Engineer: The target is ATP synthase subunit delta from Beijerinckia indica subsp. indica: MGSVAVEETIVTGMAGRYAQALFSLAKESGTIDQVASDLQRLREIYRESEDLQRFIGSPAFSSEIQVKVLNALLNKVEITGLAANFIKLVAFKRRLFGLPKMIDDFNHLRDVEYGIVRATVTSAAPLKDEQLETLKGVLAAQGGGKSVEIAAKVDPALIGGLIVQLGSRMVDGSLKTKLNAIRTRMKEVG

The starting design is a 64-residue minibinder: SEDFDEEEIAALIRQPYDPAAESIRAIKAKLRRLLEEVKSGGGSEEVEENIRILLRLYDLIESN

How does it sit?

Analyst: All structures and binding effects here are computed, not measured. The binder's first helix lays Ile9, Leu12 and Ile13 against a largely hydrophobic target surface that includes Tyr18, Ala21, Leu25, Phe86 and Leu89. Its third helix sets Leu54, Leu57, Tyr58 and Ile61 against another, around target Phe55, Val69 and Leu73.

Engineer: Binder Phe4 rests on target Lys93 and makes a backbone hydrogen bond to Arg17, while binder Asn50 touches target Phe61. Is F4I with N50S a predicted gain in affinity?

Analyst: No, predicted affinity is about unchanged, so the parent sequence, the best so far, stays. Ile4 keeps the hydrogen bond but leaves Lys93, and Ser50 still meets Phe61. Neither original side chain seems essential.

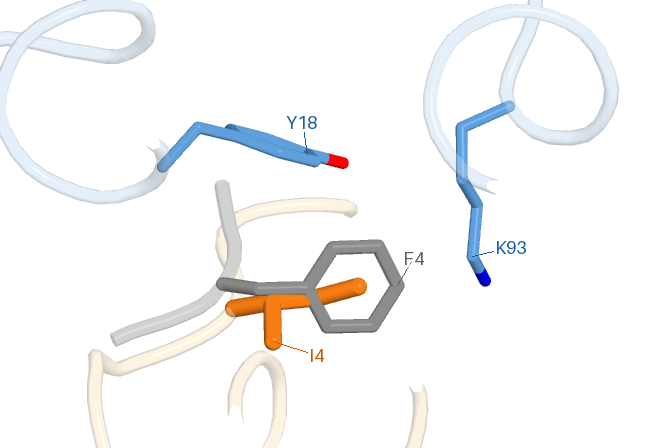
F4I beside target Tyr18 and Lys93, with the old side chain gray, the new one orange and target residues blue. Each close-up shows one of several predicted models, with close polar atoms joined by dashes; the discussion ignores those that don't recur across predictions.

Engineer: Binder Leu57 sits against target Asp51, Leu52 and Phe55, and binder Tyr58 against Val69. Does L57W with Y58H favour binding or disfavour it?

Analyst: It strongly disfavours it in the prediction, and no reliable binding mode emerges. Tryptophan may be too bulky, or histidine too polar beside valine.

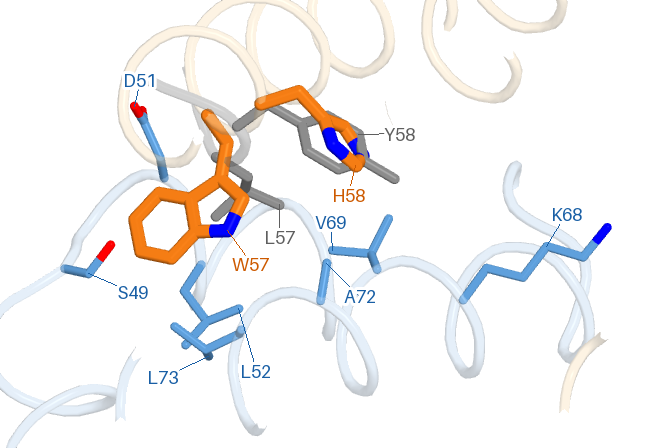
L57W and Y58H near target Asp51, Leu52 and Val69.

Engineer: Next, F4E with I9F. Phe4 contacts target Arg17 and Lys93; Ile9 nestles among Arg17, Tyr18 and Ala21. Claim: this variant binds better than the parent sequence. Agree or disagree?

Analyst: Disagree; it is predicted to bind far worse, with no dependable placement. A ring may crowd Ile9's site, though the new charge could also matter.

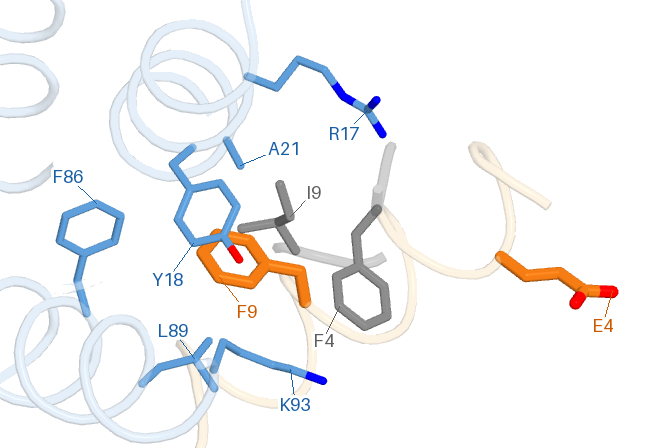
I9F and F4E near target Arg17, Tyr18, Ala21 and Lys93.

Engineer: Binder Pro19 lies against target Val67, Lys68 and Asn71, and Leu57 against Asp51, Leu52 and Phe55. Does P19K with L57Y gain affinity?

Analyst: No, computed affinity falls sharply, and the pose is uncertain. An aromatic at 57 again accompanies a large loss, but lysine near target Lys68 is suspect too.

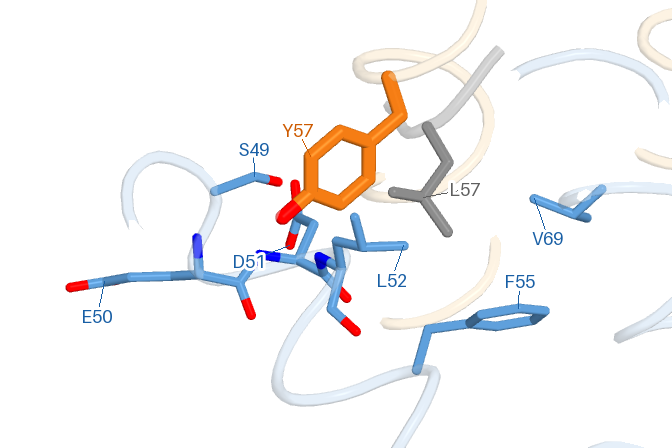
L57Y near target Asp51, Leu52 and Phe55, with the variant laid onto the earlier design's pose.

Engineer: Binder Ala10 touches target Leu25, and binder Asp18 grazes Asn71. Does A10P with D18G favour binding or disfavour it?

Analyst: Disfavours it, as modelled. Both new residues only brush the target, and binder Asp3 loses its salt bridge to Arg17, though Glu6 gains one. Proline may disturb the helix, and glycine may loosen the loop.

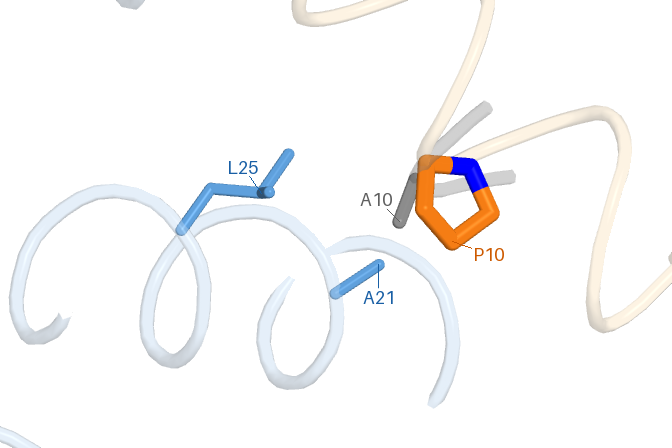
A10P beside target Ala21 and Leu25.

Engineer: Binder Glu6 contacts target Gln20 and Ala21 and hydrogen-bonds to Ser24; binder Arg14 leans on Leu25. Claim: E6Y with R14A binds better. Agree?

Analyst: Disagree; expected binding is much weaker. Tyr6 keeps only Ala21, Ala14 hardly reaches the target, and binder Asp3 loses its salt bridges. The long polar side chains may help seat this helix.

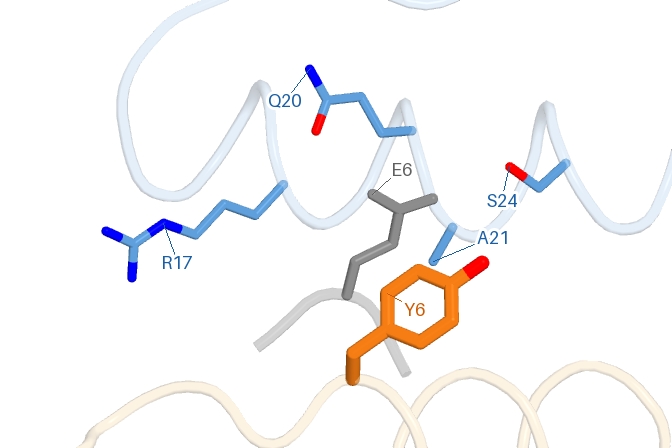
E6Y near target Arg17, Gln20, Ala21 and Ser24.

Engineer: Binder Ser1 has no lasting target contact. Is S1D a gain-of-affinity substitution?

Analyst: No, modelled affinity is about the same. Asp1 only skims target Arg95, probably too loosely for the opposite charges to help.

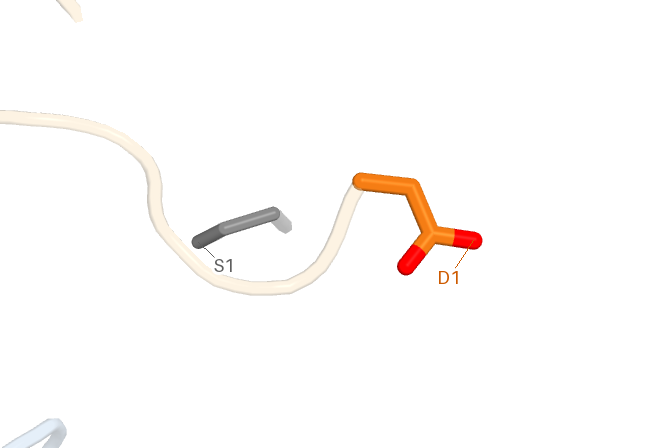
S1D, with the old binder laid onto the new pose and no target residue close enough to draw.

Engineer: Back to Pro19, against target Val67, Lys68 and Asn71. Does P19F favour binding or disfavour it?

Analyst: The prediction disfavours it. Phe19 retains only Val67, and binder Tyr17 shifts from Val67 to Lys88 and Leu89. Proline's compact, rigid ring probably fits this loop better.

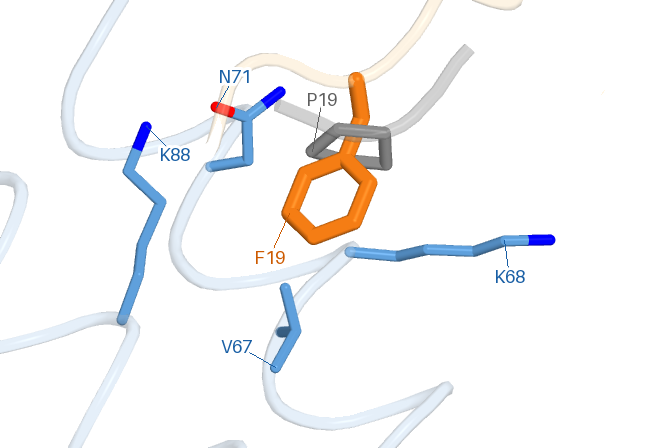
P19F near target Val67, Lys68, Asn71 and Lys88.

Engineer: The binder's Ala21 is in a loop, without a persistent target contact. Claim: A21Y makes a better binder. Agree or disagree?

Analyst: Agree, it is predicted to bind better and becomes the parent sequence. Tyr21 makes no persistent contact either, so the contacts leave the gain unexplained.

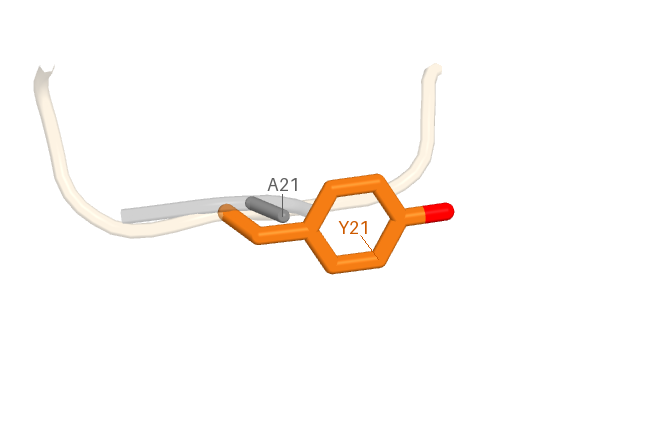
A21Y, with no target residue close enough to draw.

Engineer: Binder Ala10 touches target Leu25. Does A10Y gain affinity?

Analyst: No, it reduces predicted affinity. Tyr10 reaches target Ala21 as well as Leu25, but binder Asp3 and Phe4 lose their polar bonds to Arg17. Accommodating the ring may cost contacts elsewhere.

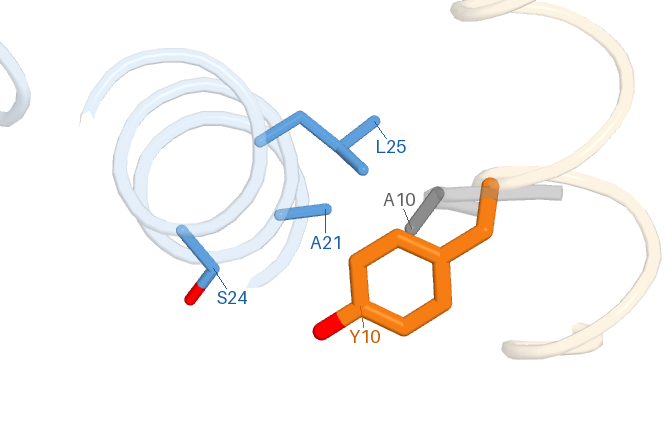
A10Y beside target Ala21, Ser24 and Leu25.

Engineer: Binder Leu12 rests on target Leu89. Does L12Y favour binding or disfavour it?

Analyst: Disfavours it, computationally. Tyr12 still meets Leu89, and binder Tyr17 adds packing against Lys88, so lost contacts aren't the explanation. Leucine may simply match this greasy spot better.

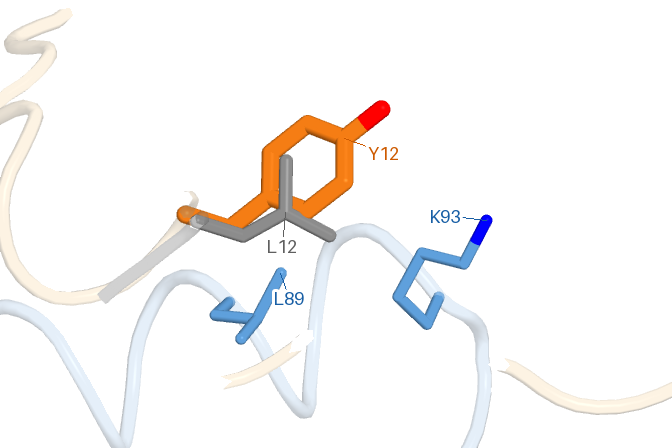
L12Y near target Leu89 and Lys93.

Engineer: Phe4 still contacts target Arg17 and Lys93, while binder Leu60 scarcely reaches Ser49. Claim: F4L with L60Y binds better than the parent sequence. Agree?

Analyst: Agree; predicted binding improves, and both substitutions carry forward. Leu4 keeps the backbone bond but leaves Lys93. Tyr60 settles against target Leu73 and Lys76, and binder Ser63 gains a backbone hydrogen bond to Lys76. A ring suits leucine and lysine's carbon chain, which could explain the gain, but neither substitution is tested alone.

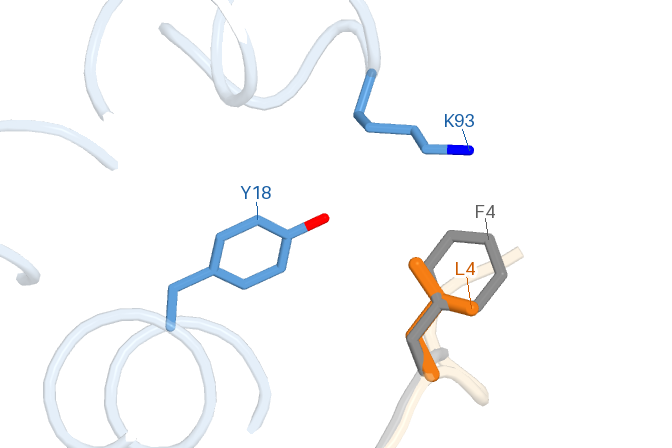
F4L near target Tyr18 and Lys93.

Engineer: Binder Arg56 packs and forms a salt bridge with target Asp51, close to the like-charged Arg54. Ser63 has that bond to Lys76. Does R56Y with S63I gain affinity?

Analyst: No, predicted affinity drops steeply. Tyr56 only grazes Asp51, and Ile63 has no stable contact, although binder Glu62 takes up a backbone bond to Lys76. The missing salt bridge is a plausible cause.

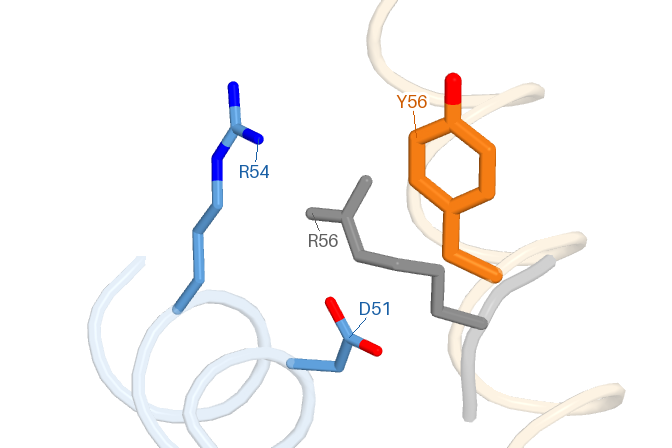
R56Y beside target Asp51 and Arg54.

Engineer: In this parent sequence, Pro19 still contacts target Val67, Lys68 and Asn71. Does P19F favour binding here or disfavour it?

Analyst: Again the prediction disfavours it. Phe19 holds only Val67, and binder Asp18 loses a salt bridge to target Lys88, consistent with proline organizing the loop.

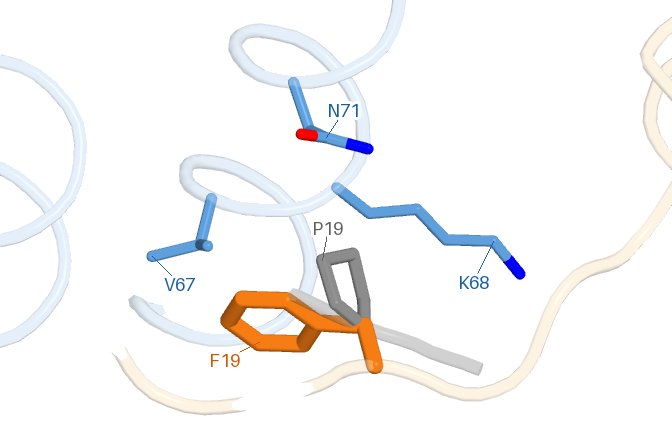
P19F near target Val67, Lys68 and Asn71.

Engineer: Binder Ile61 fits against target Ala72, Leu73 and Lys76, and Asn64 just brushes Lys76. Claim: I61W with N64D binds better. Agree or disagree?

Analyst: Disagree; modelled binding is far worse. Trp61 contacts Val69, Ala72 and Leu73 but not Lys76, and binder Tyr60 loses Leu73 and Lys76. Asp64 remains marginal. Tryptophan may displace its neighbour, though the substitutions aren't separated.

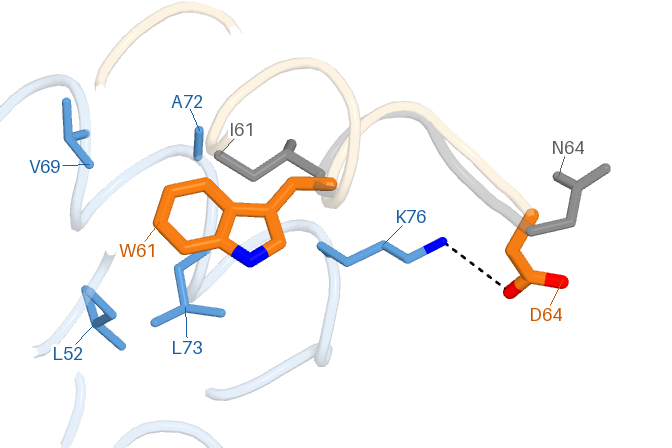
I61W and N64D near target Val69, Ala72, Leu73 and Lys76.

Engineer: Arg56 pairs with target Asp51 while sitting near Arg54. Is R56E a gain-of-affinity substitution?

Analyst: No, it greatly reduces predicted affinity. Glu56 bridges to Arg54 but faces Asp51's like charge, and binder Glu49 loses its own bridge to Arg54. Together with the Tyr56 variant, this suggests that pairing with Asp51 matters more than avoiding Arg54.

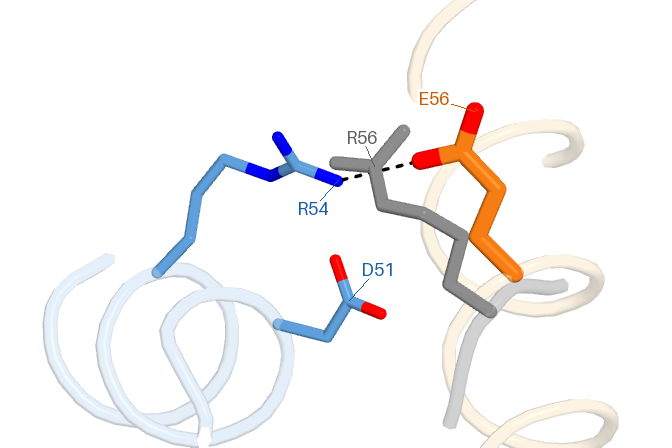
R56E beside target Asp51 and Arg54.

Engineer: Ala10 still touches target Leu25. Does A10Y favour binding or disfavour it in the current parent sequence?

Analyst: Neither, it seems from the prediction, so Ala10 stays. Tyr10 contacts target Ser24, Leu25 and Glu28 and hydrogen-bonds to Glu28, but binder Arg14 loses its salt bridge there. In both backgrounds the ring appears to trade away existing contacts, with no net benefit.

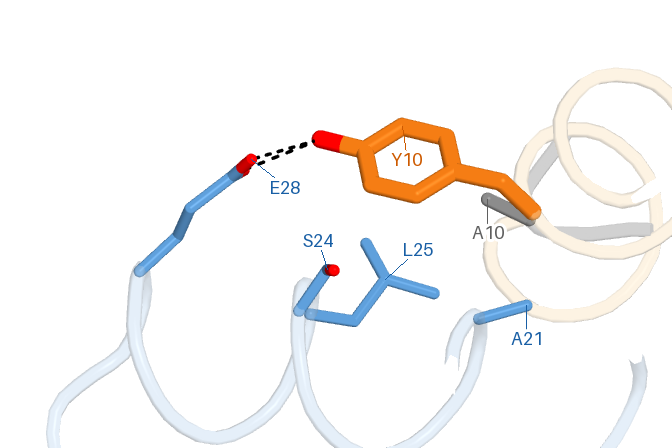
A10Y near target Ala21, Ser24, Leu25 and Glu28.

Engineer: Which design comes out best overall?

Analyst: The one carrying F4L, A21Y and L60Y, which has a confidently modelled interface and is predicted to bind better than the start: SEDLDEEEIAALIRQPYDPAYESIRAIKAKLRRLLEEVKSGGGSEEVEENIRILLRLYDYIESN

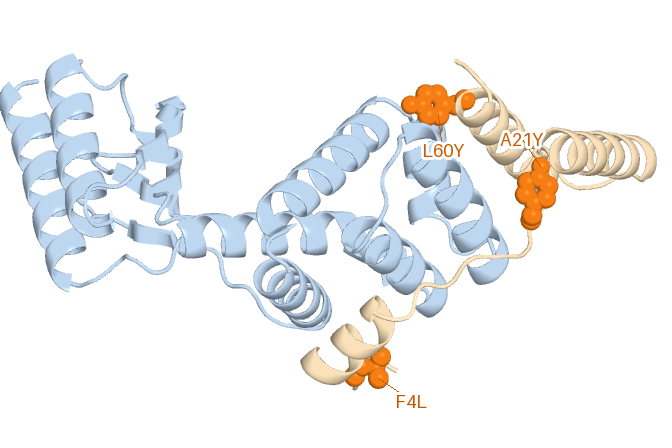
The whole final complex, with the target pale blue, the binder pale orange and side chains that differ from the start as orange spheres.

Engineer: What does this target want from a binder?

Analyst: The predictions favour aliphatic side chains on both hydrophobic surfaces: binder Ile9, Leu12 and Ile13 on one, and Leu54, Leu57 and Ile61 on the other. Ile13 and Leu54 are never varied, so their case rests on contacts. Rings appear to fit at 58, against target Val69, and at 60, against Leu73 and Lys76. Tyrosine at 21 also helps, for unclear reasons.

They also favour a positive charge at binder 56 facing target Asp51, proline at 19, alanine at 10, and probably the polar Glu6 and Arg14. Position 4 accepts several hydrophobic residues while its backbone holds target Arg17. Avoid an acid at 56 and aromatics at 12 or 19, and be wary of rings at 9, 57 and 61, although that evidence comes only from paired substitutions.